A lone tyrosine was the only aromatic residue at the binding site on the target, a DUF2283 domain-containing protein from Cyanophyceae. Around it lay strands and loops rich in acidic and aliphatic side chains. The binder was a nanobody (VHH), numbered here sequentially along its chain.

Target sequence: MNIEYDSDVDALYLRLAEGEIVESDSIEPNVVYDYAADDRVIGVELLRVSANLPGLAVRAFPFRSLEQQVEFMRFLEAIADTDLQAKLAFARQILQNQQALLQSA

Starting nanobody: DVQLVESGGGLVQPGGSLRLSCAASESIFSRVSMAWYRQGPGEQRELVAVIVSSGTTLYADSVKGRFTISRDNAKNMVYLLMSNLRPEDTAVYYCNRRRGEPWGQGTQVTVSS

A model of the two together, with the target as the first chain:
Amino acid sequence: MNIEYDSDVDALYLRLAEGEIVESDSIEPNVVYDYAADDRVIGVELLRVSANLPGLAVRAFPFRSLEQQVEFMRFLEAIADTDLQAKLAFARQILQNQQALLQSA
Amino acid sequence: DVQLVESGGGLVQPGGSLRLSCAASESIFSRVSMAWYRQGPGEQRELVAVIVSSGTTLYADSVKGRFTISRDNAKNMVYLLMSNLRPEDTAVYYCNRRRGEPWGQGTQVTVSS
Repeated sequence: MNIEYDSDVDALYLRLAEGEIVESDSIEPNVVYDYAADDRVIGVELLRVSANLPGLAVRAFPFRSLEQQVEFMRFLEAIADTDLQAKLAFARQILQNQQALLQSA
Repeated sequence: DVQLVESGGGLVQPGGSLRLSCAASESIFSRVSMAWYRQGPGEQRELVAVIVSSGTTLYADSVKGRFTISRDNAKNMVYLLMSNLRPEDTAVYYCNRRRGEPWGQGTQVTVSS
């Protein structure tokens, strides 16, 4: 997954898959989904990220794997304040432990 | 193929105004988020302004309050109204969909006394 943060406009882009964007839809005021021709979501644009950061941490996005979700959470940890960072690190560790258990099965 | 033609650039004095236009050849551009970017000499292309499909706009801090992005989907046009121009606004300006390719040739904006 490719993550781009543009601090000048406070926009975060998650490139979930390769493909041409043929339609964009504003799911919520600060969340835009980019669709490929097969109607799959290939990108997510998050707007006004700094003001909405705690809400982003609890949102479900159409990640294609647990690895993408963990990568997103690590990115949010890097830009979060101290209080939120601790909560995100704990949540990420839970997800990684679940991944390790699945791989050992 | 995809065609994007930027125009409206030129030489202008500090404090001046310009209106850039972006003509898109395909109707797909009216359904996606569009943006203006700029590239100064020796610089990487940087995002200036975004207009999403819902009409929400975002701006880089360096241009906030001076630049206005807009779109006319019936004409497949995107605009950038630039006011109170400064020498640091000198660049080639490009329009494109967010995360899109290919790029047009751009339009040169030069702000010099």

In the starting model, the nanobody's first binding loop, CDR1, lay along the target strand from Val22 to Ser24, and CDR2 rested on target Val32 and Leu47. CDR3 reached the tyrosine, Tyr13, and paired its arginines with target glutamates. Each mutant was made from the best design so far, called the working design, and compared with it. All structures and binding effects described here were computed, and only experiments could confirm them.

## Mutant 1: V32I

The edit V32I added a carbon to the binder's Val32, a CDR1 residue that lay against target Val22 and Glu23. Its predicted effect on binding was negative, and valine was retained. The mutant could not be placed confidently on the target, but one possible reason was a lack of room beside the strand.

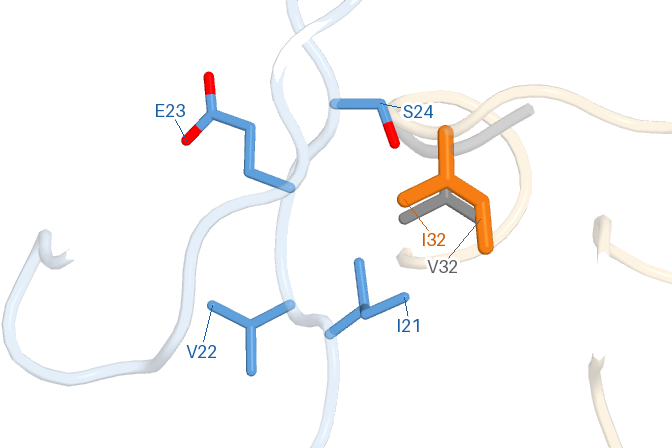
The V32I edit is shown with the old side chain in gray, the new one in orange, and target Ile21, Val22, Glu23 and Ser24 in blue. Only one of the repeated predictions is pictured each time, with dashes for its possible hydrogen bonds; the discussion ignores those that don't recur across predictions.

## Mutant 2: I28V

Binder Ile28, also in CDR1, touched target Val22, and I28V shortened it by a carbon. By prediction, this was probably a better binder, and it became the working design. Val28 kept the contact, while elsewhere binder Val32 reached target Ile21, binder Leu58 met target Val9, and binder Arg98 met target Tyr13. The smaller side chain may have let the whole nanobody settle closer.

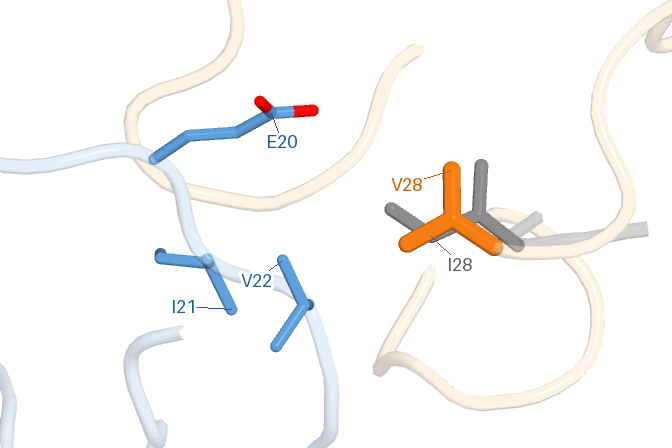
The I28V edit is shown beside target Glu20, Ile21 and Val22.

## Mutant 3: L58Y

In CDR2, Leu58 rested on the hydrophobic side chains of target Val9 and Leu47. Replacing it with tyrosine was computed to be strongly unfavorable, so leucine stayed. No reliable complex emerged. A rigid ring with a polar tip was perhaps too large for this aliphatic patch.

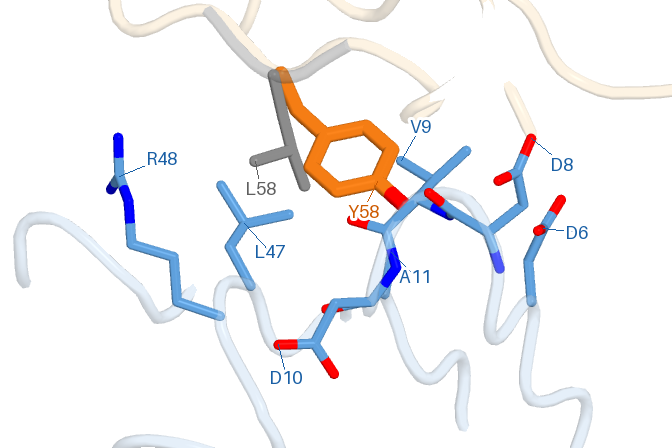
L58Y is laid onto the working design's pose near target Val9, Ala11, Leu47 and Arg48.

## Mutant 4: R31G

R31G removed a CDR1 side chain that hydrogen-bonded to the backbone of target Val22. The backbone of Arg31 also paired with that of target Ser24. Predicted affinity fell sharply, and the edit was dropped. The binding geometry was left uncertain, but glycine could not supply the side-chain bond, and its flexibility may have loosened the backbone pairing.

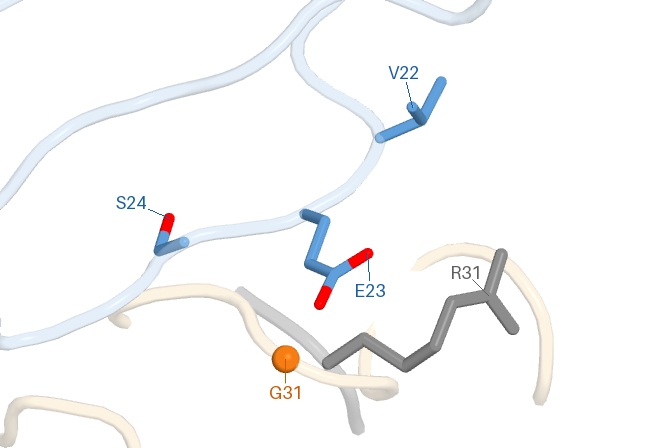
R31G is laid onto the working design's pose beside target Val22, Glu23 and Ser24.

## Mutant 5: R31I

R31I put a branched hydrocarbon in place of the same arginine, the binder's link to the backbone of target Val22 and Ser24. The modelled effect on binding was strongly negative, and arginine remained. With no dependable structure to inspect, the simplest inference was that hydrophobic bulk could not replace a hydrogen-bond donor.

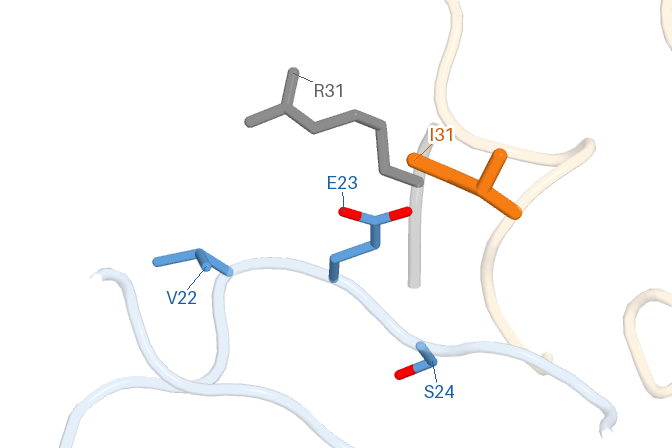
The R31I edit is shown with target Val22, Glu23 and Ser24.

## Mutant 6: V52W

Val52 of CDR2 made a nonpolar contact with the target's Val32, and V52W introduced the largest side chain there. The calculation marked this as probably a much worse binder, and it was discarded. The mutant found no convincing placement. Although tryptophan was also hydrophobic, its indole probably needed more space than the interface offered.

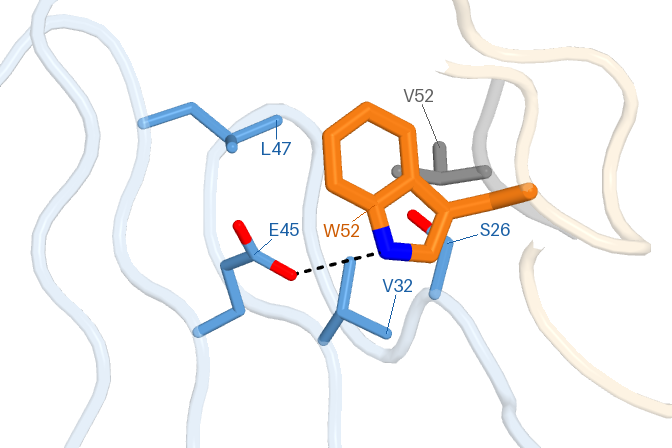
The V52W edit is shown among target Ser26, Val32, Glu45 and Leu47.

## Mutant 7: T56S

T56S took a methyl group from Thr56, a CDR2 residue with no persistent target contact. The edit was predicted to be unfavorable and was not kept. The mutant's position on the target was uncertain, and the contacts did not explain the loss.

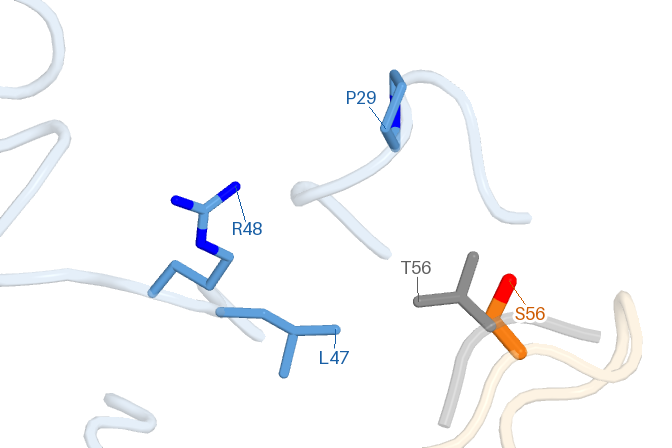
The T56S edit is shown near target Pro29, Leu47 and Arg48.

## Mutant 8: V32A

In the working design, binder Val32 touched target Ile21, Val22 and Glu23, and V32A cut it back to a methyl group. Computed affinity dropped steeply, so valine stayed. No trustworthy complex resulted, but alanine presumably left this surface poorly covered. Together with the isoleucine result, this suggested a narrow size preference.

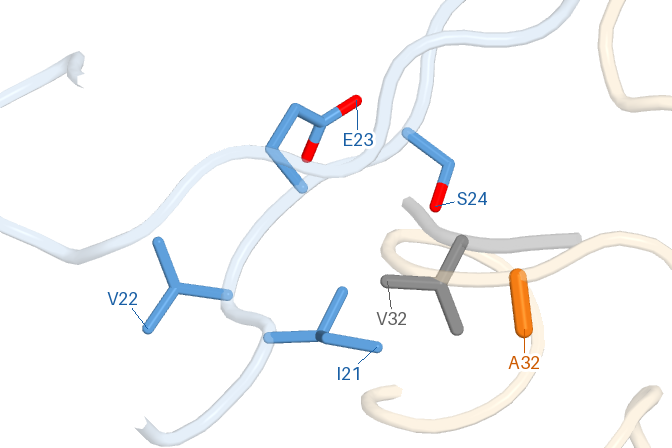
The V32A edit is shown against target Ile21 through Ser24.

## Mutant 9: R31T

R31T placed a small polar residue where binder Arg31 had bonded to the backbone of target Val22 and Ser24. The expected effect on binding was negative, and the edit was set aside. The model gave no firm orientation. Threonine cost less than glycine or isoleucine, but its hydroxyl probably lacked arginine's reach.

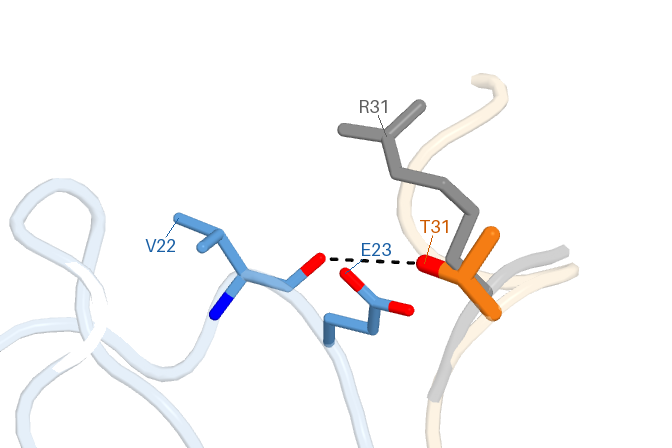
The R31T edit is shown beside target Val22 and Glu23.

## Mutant 10: R97H

Arg97 in CDR3 lay against target Glu20, formed a salt bridge with it, and hydrogen-bonded to the backbone of target Ile21. R97H was predicted to give a poorer binder and was not adopted. The histidine only grazed target Ile21. Binder Leu47 and Arg98 gained contacts with target Asp6, but binder Val32 lost target Ile21 and Val22, and binder Ser33 lost a hydrogen bond to target Ser24. Arginine's length and charge apparently helped hold the nanobody against the strand.

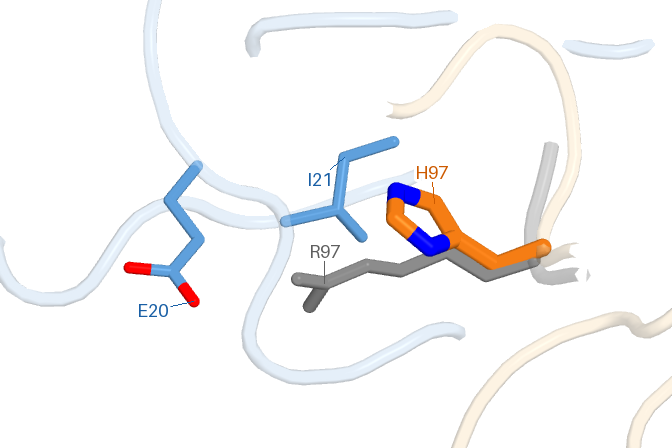
The R97H edit is shown with target Glu20 and Ile21.

## Mutant 11: S53H

Ser53 of CDR2 hydrogen-bonded to the backbone of target Ser24 and Ser26, and to the latter's side chain. With S53H, predicted affinity went down, and serine was retained. The complex could not be modelled with confidence. An imidazole ring was probably too bulky to sit as near the strand as a hydroxyl had.

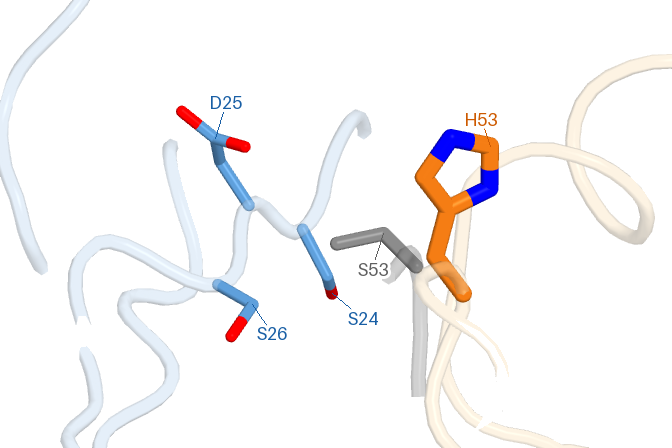
The S53H edit is shown beside target Ser24, Asp25 and Ser26.

## Mutant 12: S53T

S53T added a methyl group at the same binder position while preserving the hydroxyl that had engaged target Ser24 and Ser26. It had essentially no computed effect, and the working design was unchanged. Thr53 bonded to the backbone of target Ser24 and leaned on that residue, but the bonds to target Ser26 were gone. The new packing may have offset their loss.

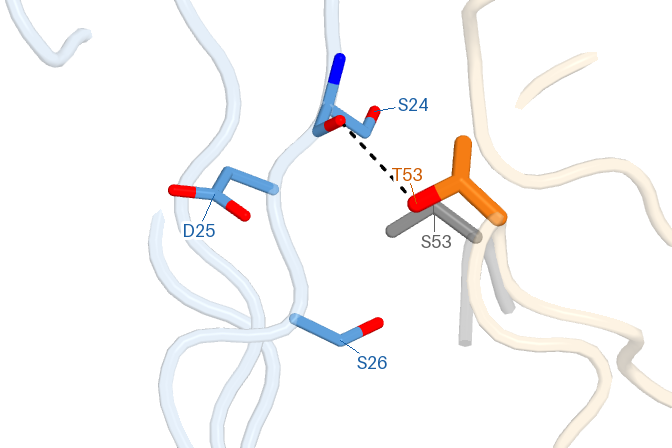
The S53T edit is shown beside target Ser24, Asp25 and Ser26.

## Mutant 13: R99S

Arg99 in CDR3 lay against target Tyr13 and Arg15, bringing like charges close together. The predicted effect of R99S on binding was neutral, and the edit was not carried forward. Serine made only glancing contact with target Arg15 and Ile21. Relief from repulsion plausibly balanced the loss of packing on the tyrosine.

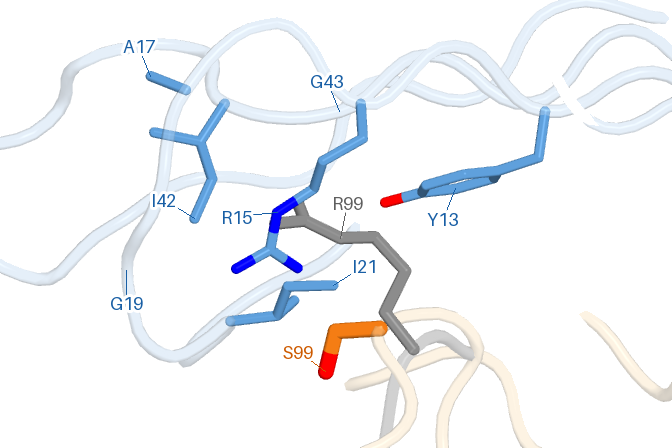
The R99S edit is shown near target Tyr13, Arg15 and Ile21.

## Mutant 14: T56W

T56W placed a large aromatic group in CDR2, where Thr56 had no lasting contact with the target. The model indicated a probably weaker binder, so threonine stayed. No clear binding mode emerged, and the contacts again offered no explanation. Since smaller and larger replacements both fared worse, threonine may have supported the loop's shape.

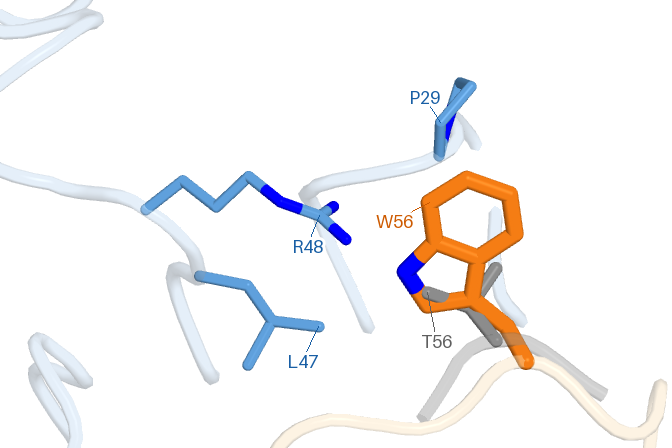
T56W is laid onto the working design's pose near target Pro29, Leu47 and Arg48.

## Mutant 15: S54E

S54E introduced a negative charge at Ser54, a CDR2 residue that hydrogen-bonded to target Ser26. It was computed to make little difference and was not kept. Glutamate rested on target Ser26 without the hydrogen bond and approached the like charge of target Asp25, while binder Leu58 gained contact with target Arg48. These gains and costs may have cancelled.

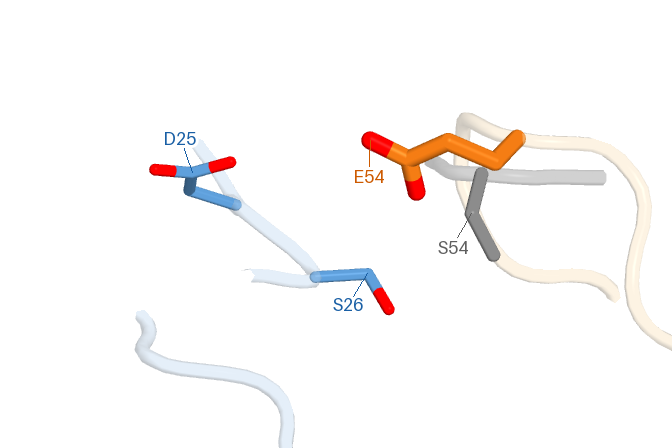
The S54E edit is shown with target Asp25 and Ser26.

## Mutant 16: V32I

V32I was repeated, now in a design carrying I28V, where binder Val32 touched target Ile21 as well as Val22 and Glu23. Predicted affinity again declined, and valine was kept. The placement was once more unreliable. Shortening binder residue 28 had apparently made no room for isoleucine here.

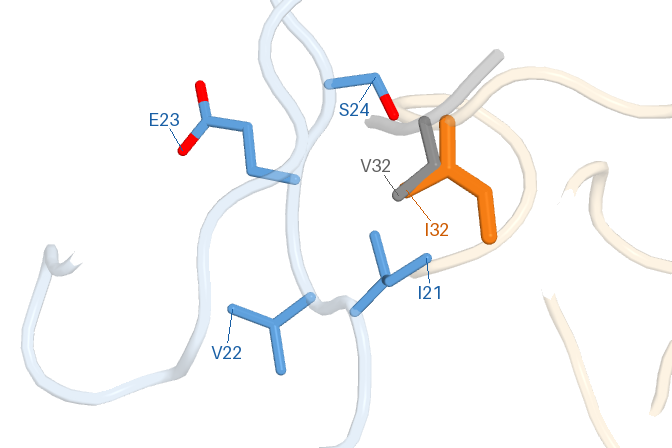
The V32I edit is shown against target Ile21 through Ser24.

## Mutant 17: R99H

R99H put a compact, largely uncharged ring where binder Arg99 had met target Tyr13 and Arg15. The predicted effect on binding was positive, and I28V/R99H became the working design. His99 remained against target Tyr13 and both touched and hydrogen-bonded to target Glu45, although binder Arg98 lost its own contact with the tyrosine. Serine had also removed the charge, so histidine's advantage probably lay in doing so while keeping the aromatic contact and adding a polar one.

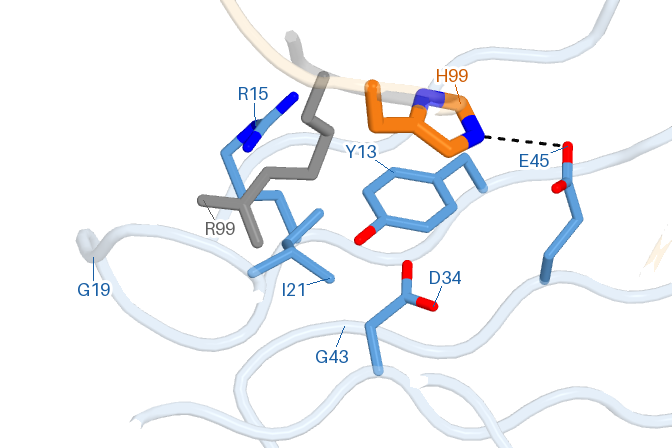
The R99H edit is shown among target Tyr13, Arg15, Ile21, Asp34 and Glu45.

## Mutant 18: L58V

L58V shortened the CDR2 leucine that rested on target Val9 and Leu47. By prediction, this was probably a better binder, and the edit joined the working design. Val58 kept both contacts and added target Arg48. Binder Thr56 now hydrogen-bonded to the backbone of target Pro29, and the backbone of binder Thr57 to target Arg48, while binder Ser33 lost its bond to target Ser24. A smaller side chain seemed to let CDR2 draw closer, consistent with the poor result for tyrosine.

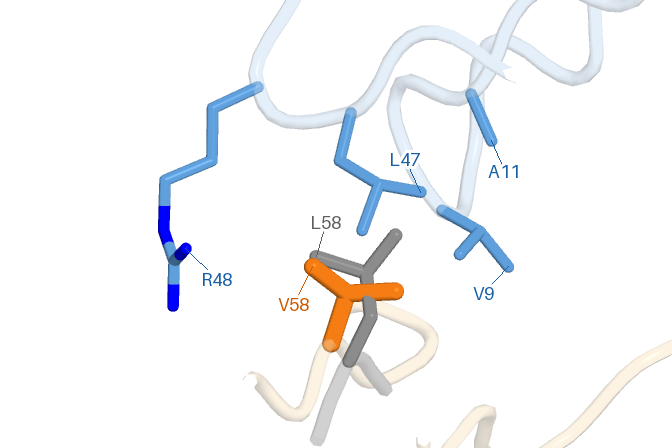
The L58V edit is shown near target Val9, Ala11, Leu47 and Arg48.

## The resulting design and the target's preferences

The best design overall was I28V/L58V/R99H. It was predicted to bind far better than the starting nanobody, with moderate confidence in the modelled interface.

Final nanobody: DVQLVESGGGLVQPGGSLRLSCAASESVFSRVSMAWYRQGPGEQRELVAVIVSSGTTVYADSVKGRFTISRDNAKNMVYLLMSNLRPEDTAVYYCNRRHGEPWGQGTQVTVSS

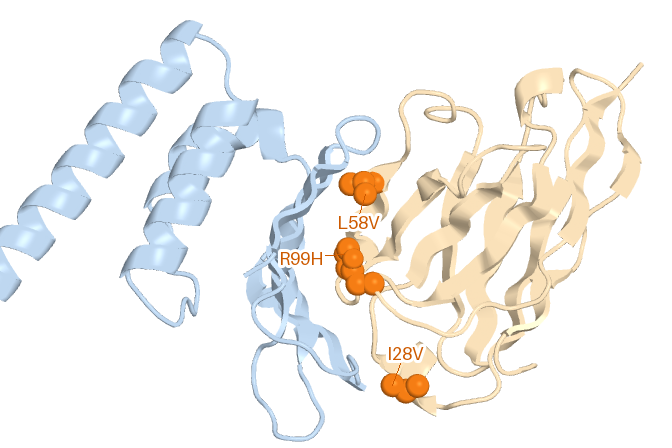
The final complex is shown with the target in pale blue, the binder in pale orange, and the side chains changed by I28V/L58V/R99H as orange spheres.

The predictions favored compact aliphatic side chains on the target's hydrophobic patches. Valines at binder positions 28 and 32 covered the region around target Val22, and those at 52 and 58 covered target Val9, Val32 and Leu47 between them. Large aromatics at binder position 52 or 58 were strongly disfavored, and position 32 accepted neither alanine nor isoleucine.

Along the target backbone from Ile21 to Ser26, the predictions favored hydrogen-bond donors of suitable length: arginine at binder positions 31 and 97, and a small hydroxyl residue at 53. Shortening either arginine or putting histidine at 53 was best avoided, as was replacing binder Thr56, whereas position 54 tolerated glutamate. Positive charge suited binder positions 97 and 98, opposite target Glu20 and Glu45. At binder position 99, close to target Arg15, the favored residue was histidine, which could rest on target Tyr13 while hydrogen-bonding to target Glu45.